# Side-chain swaps in a minibinder against a DUF1877 protein

The target is a DUF1877 domain-containing protein from Pseudomonadota: MSMIGNCLSISVEQLDELYKDPDQAEALAYPEDDDQDDALDLDKSWHLIHFLLTGKSWGGDGPLAHAVLGGDPLPDTDTGYGPFRVLEPEAVKAAAAALADVSGESLWARFNAKKVEAEQIYPIPWRGDADDRDYVLHNFEALKQYFHDAAADGNGMLLWIA

The starting binder is a helical miniprotein of 81 residues: GKIDQEEYERRLLALIEDMRRKVPGSDRLLRKYEEKALTAEGLHEFLEEVEEKADNDPENRKYWRKLAYKLQKLYKEWALQ

A model of the two together, with the target as the first chain:
């Protein structure tokens, strides 16, 4: 079964509503009106991007650890691969600034096939070739731009794996 | 699980019909699974096929991802204990 990384820029008002009713997260993530689907789909790149940013399979310190697998869990939610998670606007702004300091070239320079295999970074295996590099960096540049735009709008973020 | 066979079948068919309407090219795959997904093994197989479609039909990826999400939730509510 595939695990897809996702994030959705959400307004402060939407974030406030999610604290009141966490079950609304699914409706924002998978809206009935398909024209309202503004989420960033990182596909299967999320785990390697997180690992390259933080050096950790899960968790980590600082604002870069929040860009992919961070945020606070919304209570009693479950996509099948964990809860929906949220970032406050201040955390989004910090993550956007930290991401801006990491070039795609510098991110990929951190790739180490032995470490990636040892940590069982999904999906297994990563070859580390030019095709993997292009795939990962395309998604990483999209992530950088998405967080930049969310921060510029004063927004929070909804994060989930599904 | 949390829902019985009759409720599962009703929800499954609703998802299939919604998908058929949104992605006309899905009809052949969906017809294959209208009966096969009446078992837990068939539903698991259906979910794997839907996930593969998301990889191989990028123009409709959002619809395939939504279907995959909904099928996974049904699997947990009906097929798992």
């Amino acid at each position: 079964m595939s695990m897809i990384g996702n994030c959705l820029s959400i307004s402060v008002e939407q974030l406030d509503e999610l604290y009141k009713d966490p079950d609304q997260a699914e409706a924002l993530a998978y809206p009935e009106d398909d024209d309202q689907d503004d989420a960033l789909d990182l596909d299967k790149s999320w785990h390697l991007i997180h690992f390259l940013l933080t050096g950790k399979s899960w968790g980590g310190d600082g604002p870069l650890a929040h860009a992919v697998l961070g945020g606070d869990p919304l209570p009693d939610t479950d996509t099948g691969y964990g809860p929906f998670r949220v970032l406050e606007p201040e955390a989004v702004k910090a993550a956007a600034a930290a991401l801006a300091d990491v070039s795609g070239e510098s991110l990929w320079a951190r790739f180490n096939a032995k470490k990636v295999e040892a940590e069982q970074i999904y999906p297994i295996p990563w070859r580390g070739d030019a095709d993997d590099r292009d795939y990962v960096l395309h998604n990483f540049e999209a992530l950088k731009q998405y967080f930049h735009d969310a921060a510029a709008d004063g927004n929070g973020m909804l994060l989930w794996i599904a | 699980g949390k829902i019985d066979q009759e409720e599962y079948e009703r929800r499954l068919l609703a998802l299939i019909e919604d998908m058929r309407r949104k992605v006309p090219g899905s009809d052949r795959l969906l017809r294959k699974y209208e009966e096969k997904a009446l078992t837990a093994e068939g539903l698991h197989e259906f979910l794997e096929e839907v996930e593969e479609k998301a990889d191989n039909d990028p123009e409709n990826r959002k619809y395939w991802r939504k279907l995959a999400y909904k099928l996974q939730k049904l699997y947990k509510e009906w097929a798992l204990q």

The site on the target is rich in acids, with Glu26 on a helix, Asp41 and Asp43 in a strand, and Glu32, Asp34, Asp37 and Asp78 in loops. The target's Met1, Ile4, Tyr30 and Ala162 offer nonpolar surface. The binder faces this site mainly with helices 3 and 4.

All structures and outcomes here are model predictions, and none has been checked by experiment. Each design is made from, and compared with, the best so far, called the incumbent. Swaps are always in the binder, and target residues are identified as such.

## Design 1: Tyr63Lys/Lys76Arg

On helix 4, Tyr63 rests against target Asp34, and Lys76 hydrogen-bonds to the backbone of target Gly80. The pair outperforms the start in silico and becomes the incumbent.

Lys63 stays against target Asp34, while Arg76 lies on target Gly80 and bonds to the backbone of target Thr79. Lys62 gains a salt bridge to target Asp37. Extra positive charge beside an acidic loop plausibly helps, though neither swap is tested alone.

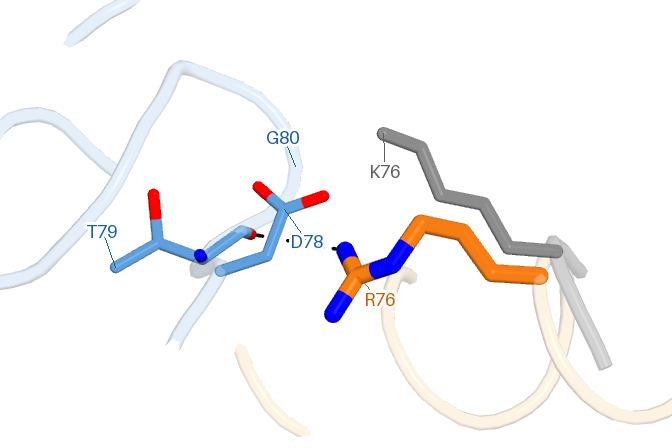
Lys76Arg beside target Asp78, Thr79 and Gly80, with the old side chain gray, the new one orange and target residues blue. Here and below, any dashes link polar atoms that lie close in one sampled model; the description keeps to bonds found in a majority of the models.

## Design 2: Arg61Glu/Arg65Lys

Also on helix 4, Arg61 grazes target Asp41, while Arg65 touches target Ile4 and forms salt bridges with target Asp41 and Asp43. The change is predicted to be strongly deleterious and is dropped.

Lys65 keeps the arginine's partners, but Glu61 puts a carboxylate near both aspartates. Repulsion between like charges is the likely cost.

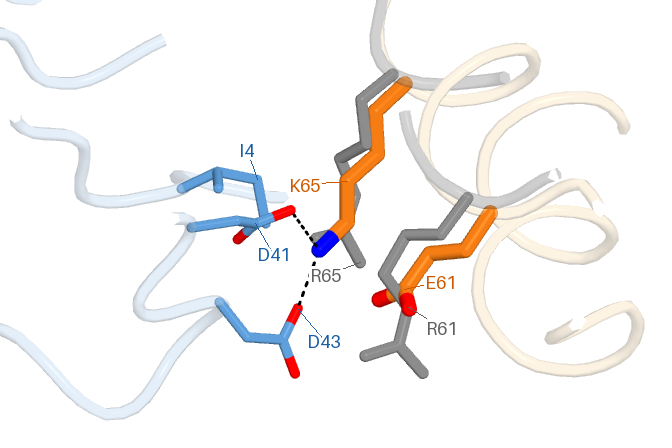
Arg61Glu/Arg65Lys with target Ile4, Asp41 and Asp43.

## Design 3: Asp55Asn/Arg61Asn

Asp55, on helix 3, pairs with target Lys44 but also sits near the like charge of target Asp43. Arg61 skims target Asp41. This design underperforms in silico, so the incumbent stays.

Both asparagines make only marginal contact, and the salt bridge to target Lys44 disappears along with the repulsion. Glu51 also slips off target Met1. These contacts do not single out a cause.

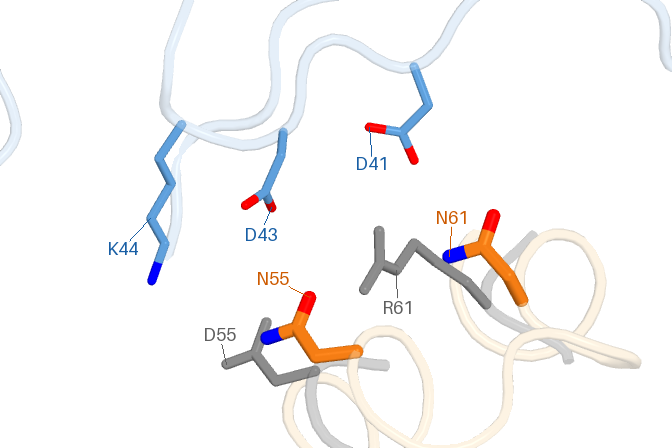
Asp55Asn/Arg61Asn with target Asp41, Asp43 and Lys44.

## Design 4: Lys73Asn

Lys73, on helix 4, lies against target Glu26 and forms a salt bridge with it. The swap is predicted to be deleterious and is not kept.

Asn73 scarcely reaches the glutamate. Asparagine is shorter than lysine and uncharged, so the result suggests that this position needs reach, positive charge or both.

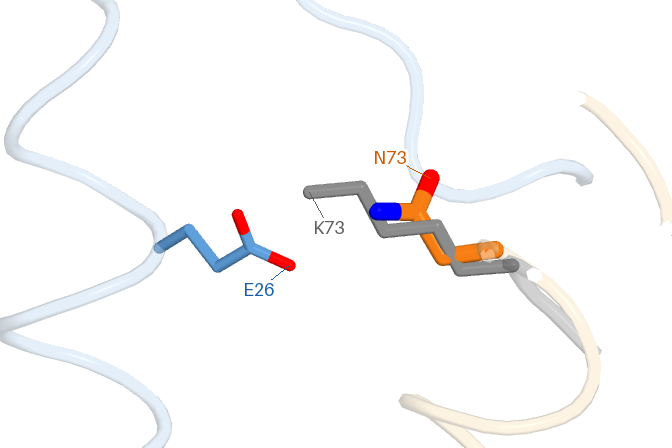
Lys73Asn beside target Glu26.

## Design 5: Leu47Trp/Arg76His

Leu47, on helix 3, touches target Met1, and Arg76 engages the target's loop at Thr79 and Gly80. The predicted effect is neutral, leaving the incumbent in place.

Trp47 still meets target Met1, whereas His76 loses steady contact. Elsewhere, Gln72 bonds to the backbone of target Thr79 and Arg61 pairs with target Asp41, which may compensate.

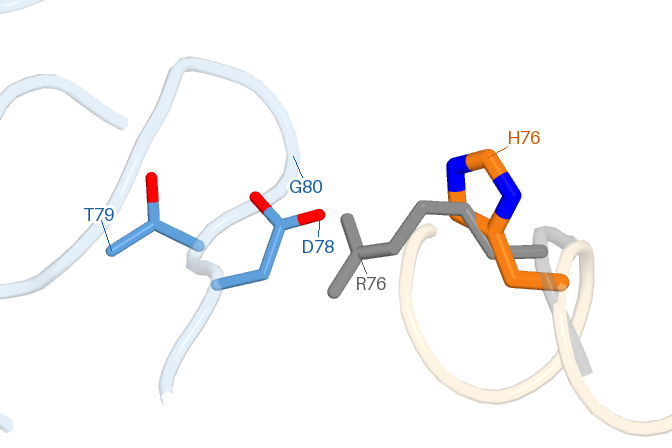
Arg76His near target Asp78, Thr79 and Gly80.

## Design 6: Lys22His/Asp55Leu

Lys22, on helix 1, forms a salt bridge with target Asp34, as Asp55 does with target Lys44. In silico the design roughly matches the incumbent and is not adopted.

Both bridges vanish, but Lys63 now pairs with target Asp34, and Leu55 brings no negative charge near target Asp43. The original bridges therefore look dispensable in this setting.

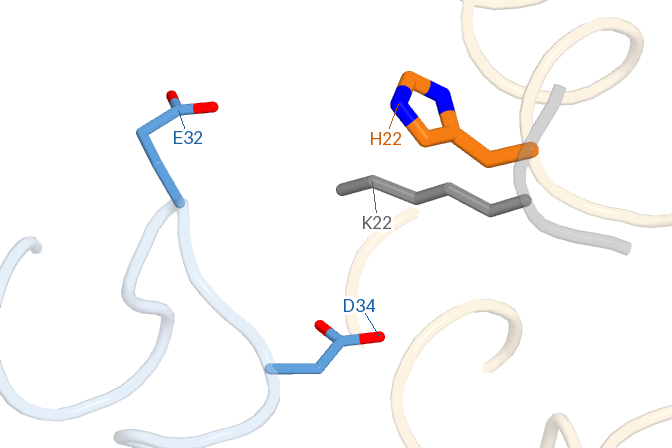
Lys22His near target Glu32 and Asp34.

## Design 7: Arg28Lys

Arg28 sits on helix 2 without any lasting target contact. Its replacement is predicted to be neutral, and arginine stays.

Lys28 is equally uninvolved. Preserving charge away from the interface would be expected to change little.

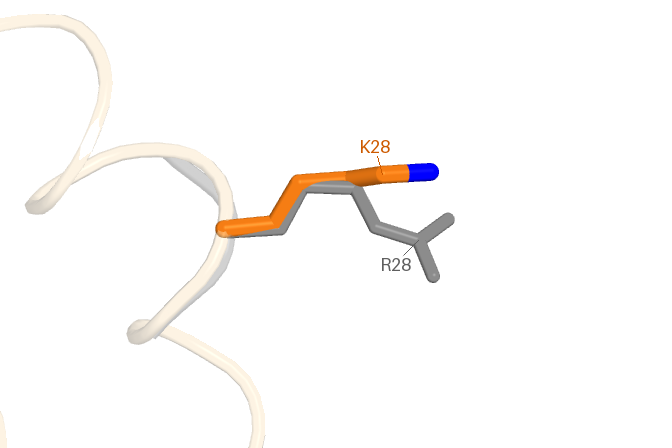
Arg28Lys, with no target residue near enough to draw.

## Design 8: Lys62Tyr/Tyr69Leu

On helix 4, Lys62 pairs with target Asp37 and bonds to the target backbone at Asp37 and Ala39. Tyr69 nestles among target Glu26, Tyr30, Thr79 and Ala162, hydrogen-bonding to the glutamate. The design underperforms by a wide margin in silico and is discarded.

The binder cannot be placed reliably, so no new contacts can be read. Losing the charge, the aromatic ring or both could be responsible.

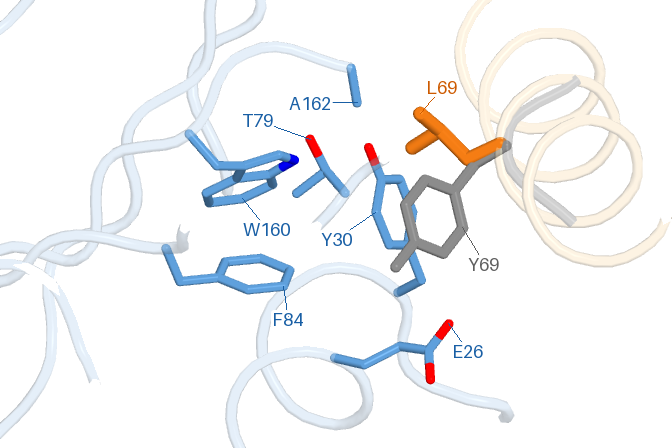
Tyr69Leu laid onto the incumbent's pose, among target Glu26, Tyr30, Thr79, Phe84, Trp160 and Ala162.

## Design 9: Glu51His/Lys66Arg

Glu51, on helix 3, contacts target Met1 and Ser2. Lys66, on helix 4, lies along target Tyr30, bonds to the backbone of target Pro31 and pairs with target Asp34. Together the swaps are predicted to be neutral, and neither is retained.

His51 touches only target Ser2. Arg66 stays on target Tyr30 but, like Lys22, moves its salt bridge to target Glu32. This loop seems to offer alternative acidic partners.

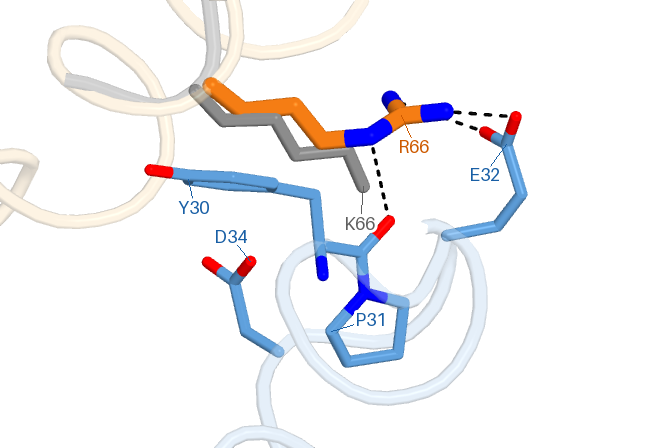
Lys66Arg with target Tyr30, Pro31, Glu32 and Asp34.

## Design 10: Arg61Gln/Tyr69Phe

Arg61 brushes target Asp41, while Tyr69 fills the patch around target Tyr30 and hydrogen-bonds to target Glu26. The design comes out level in silico, and the incumbent remains.

Gln61 is still peripheral. Phe69 gives up the hydrogen bond but keeps the same neighbors, suggesting that the ring matters more than its hydroxyl.

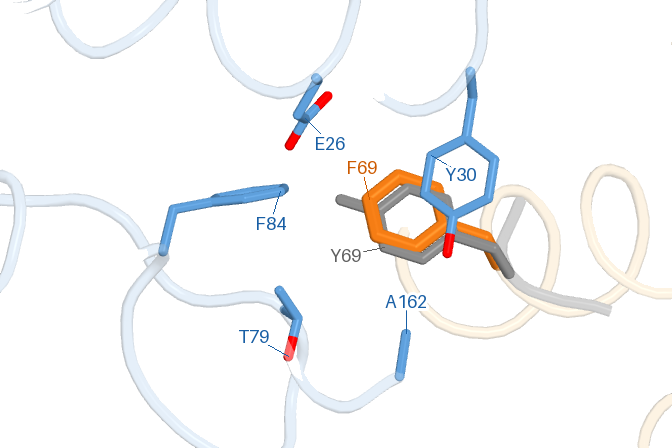
Tyr69Phe among target Glu26, Tyr30, Thr79, Phe84 and Ala162.

## Design 11: Gln72Lys

Gln72, on helix 4, touches and hydrogen-bonds to target Tyr81. The swap is predicted to be beneficial and joins Tyr63Lys/Lys76Arg in the incumbent.

Lys72 lies against target Met1 and bonds to the backbone of target Ser2. Its longer chain probably helps it reach the target's N-terminus, and its charge may suit the generally acidic site.

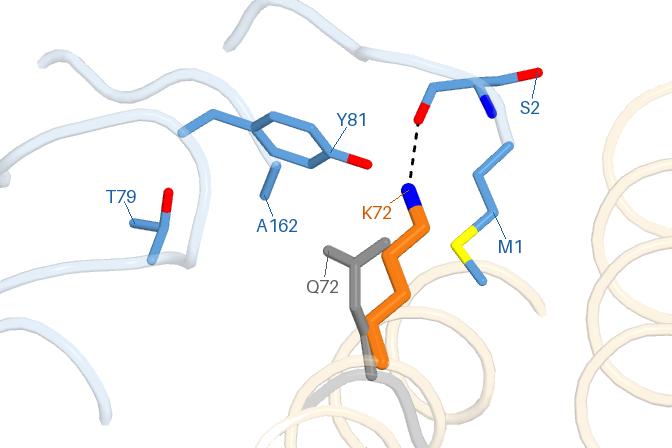
Gln72Lys with target Met1, Ser2, Thr79, Tyr81 and Ala162.

## Design 12: Arg61Pro/Arg65Lys

Arg61 has only glancing contact with target Asp41, while Arg65 spans target Ile4, Asp41 and Asp43. The prediction is neutral, and the pair is not carried forward.

Pro61 makes no stable contact, and Lys65 preserves the salt bridges. Lysine thus appears acceptable at 65, which points to Glu61 as the likely liability in design 2.

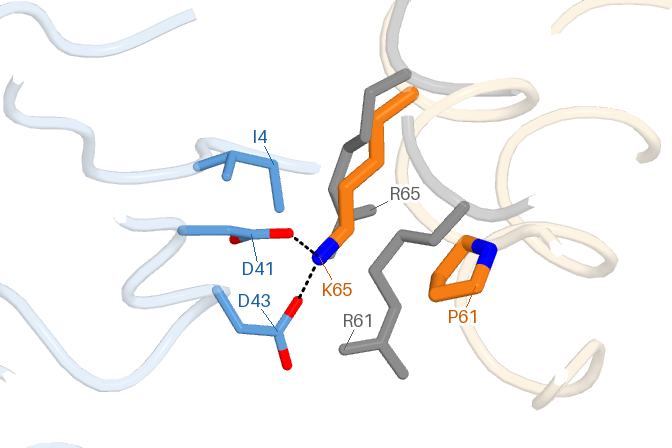
Arg61Pro/Arg65Lys with target Ile4, Asp41 and Asp43.

## Design 13: Lys72Val

Lys72 reaches target Met1 and the backbone of target Ser2. With valine here, the design underperforms in silico, so lysine stays.

Val72 only grazes target Met1 and Thr79, and neighboring Lys73 loses its salt bridge to target Glu26. A short, branched side chain with no hydrogen-bond donor apparently cannot do the lysine's job.

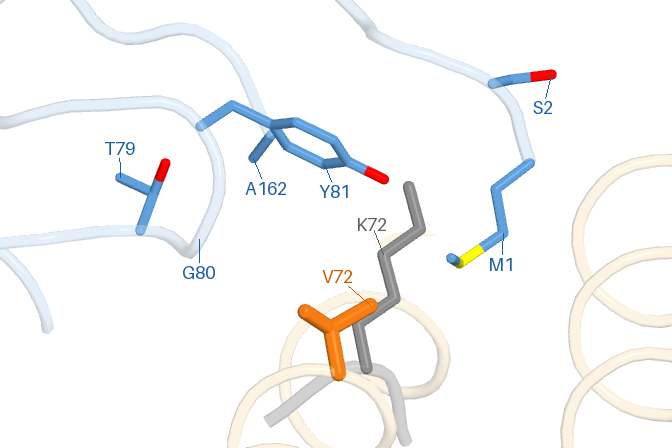
Lys72Val near target Met1, Ser2, Thr79 and Tyr81.

## Design 14: Arg65Ala/Arg76Ala

Arg65 touches target Ile4 and pairs with target Asp41 and Asp43, while Arg76 meets target Thr79 and Gly80. Trimming both is predicted to be deleterious, and the arginines are kept.

Neither alanine holds on to the target, although Arg61 picks up target Asp43. Since design 5 tolerates losing the Arg76 contacts, position 65 is the likelier source of the cost, but the pair cannot prove it.

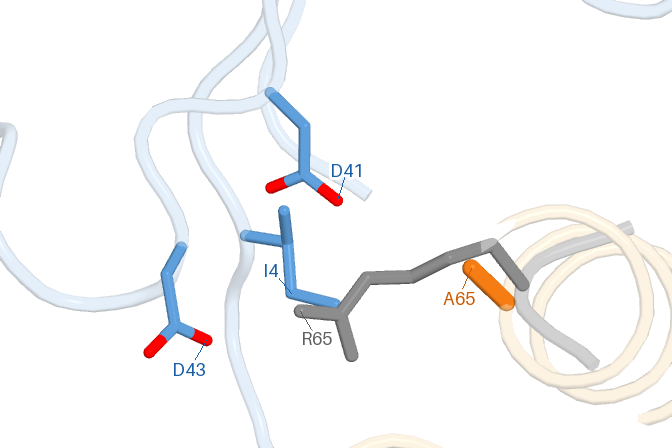
Arg65Ala facing target Ile4, Asp41 and Asp43.

## Design 15: Lys66Gln/Lys73Asn

Lys66 contacts target Tyr30, Pro31 and Asp34, and Lys73 pairs with target Glu26. This combination underperforms the incumbent in silico and is set aside.

Gln66 still rests on target Tyr30 and bonds to the nearby backbone, but both positions lose their salt bridges. Lys73Asn is unfavorable alone in design 4 and may explain the result, leaving the effect of Gln66 uncertain.

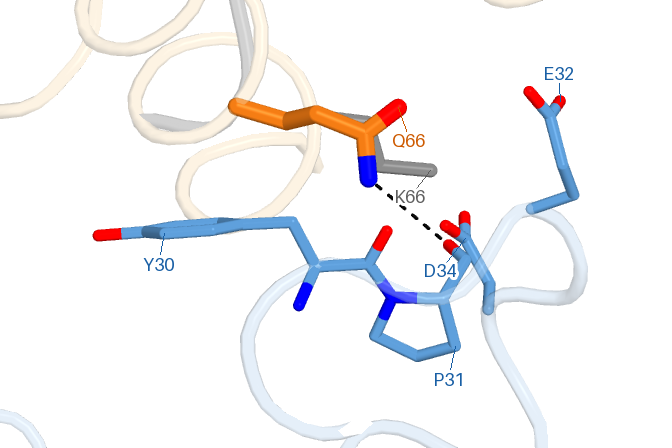
Lys66Gln with target Tyr30, Pro31, Glu32 and Asp34.

## Design 16: Leu47Ile/Lys70Phe

Leu47 touches target Met1, whereas Lys70, on helix 4, has no consistent target partner. The design outperforms the incumbent in silico and replaces it.

Ile47 maintains the methionine contact, and Phe70 settles against target Glu26 and Tyr30. Extending the aromatic surface beside Tyr69 is a plausible explanation, although a contribution from Ile47 cannot be excluded.

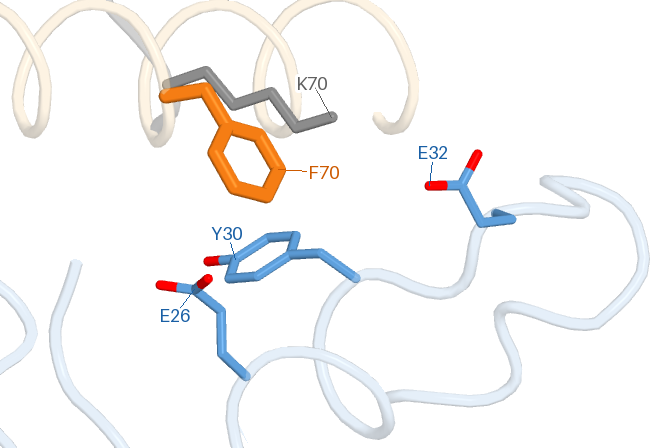
Lys70Phe beside target Glu26, Tyr30 and Glu32.

## Design 17: Lys66Arg/Tyr69Phe

Both Lys66 and Tyr69 touch target Tyr30, with the lysine also pairing with target Asp34 and the tyrosine bonding to target Glu26. The swaps are predicted to be neutral together, so the incumbent stands.

Arg66 loses the salt bridge but contacts target Glu32 and the backbone of target Tyr30, while Lys63 pairs with target Asp34. Phe69 lacks the hydrogen bond but keeps its neighbors and adds target Phe84. These exchanges appear to balance.

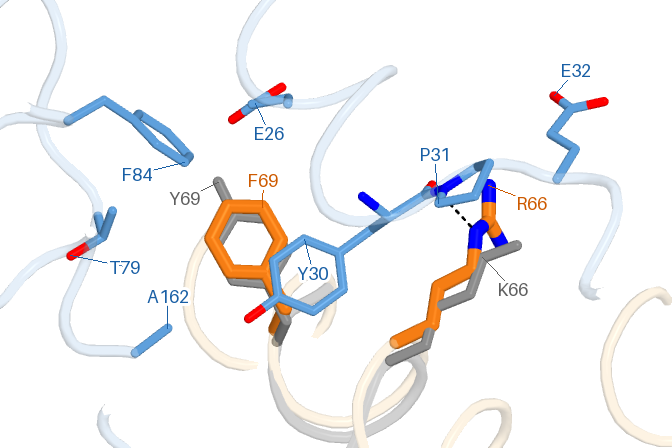
Lys66Arg/Tyr69Phe among target Glu26, Tyr30, Glu32, Thr79, Phe84 and Ala162.

## The final design

Design 16 is the best overall and far outperforms the start in silico. It carries Leu47Ile/Tyr63Lys/Lys70Phe/Gln72Lys/Lys76Arg, and its interface is predicted with confidence.

Its sequence is: GKIDQEEYERRLLALIEDMRRKVPGSDRLLRKYEEKALTAEGLHEFIEEVEEKADNDPENRKKWRKLAYFLKKLYREWALQ

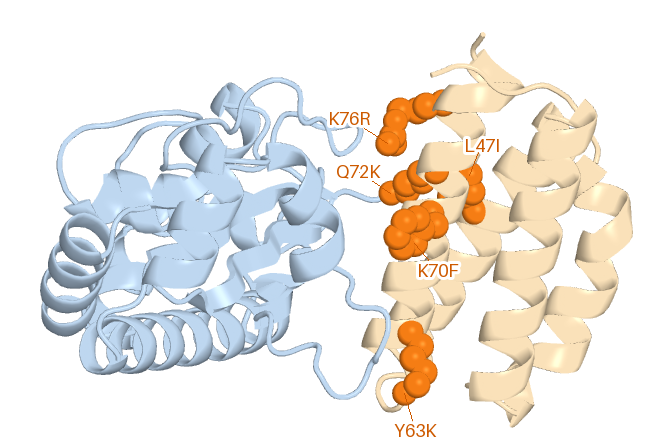
The whole final complex, with the target pale blue, the binder pale orange and side chains that differ from the start as orange spheres.

## What this target wants from a binder

The predictions favor a helix 4 with an aromatic center flanked by long, positively charged side chains. Tyrosine or phenylalanine at 69 fits the patch formed by target Glu26, Tyr30, Thr79 and Ala162, and Phe70 appears to extend that contact.

The clearest evidence, from single swaps, supports Lys72 facing the target's N-terminus and Lys73 facing target Glu26. Paired swaps suggest arginine or lysine at 65 for target Asp41 and Asp43. Basic residues at 62, 63 and 66 complement the target's acidic loop from Glu32 to Asp37, though their separate contributions are unresolved.

The edges look more permissive. Position 47 meets target Met1 with several hydrophobic side chains, and positions 22, 51, 55 and 76 each accept a swap in at least one combination.

The predictions argue against an acid at 61 near the target's aspartates, and against short, uncharged side chains at 72, 73 and probably 65. They also strongly disfavor giving up the charge at 62 and the ring at 69 together.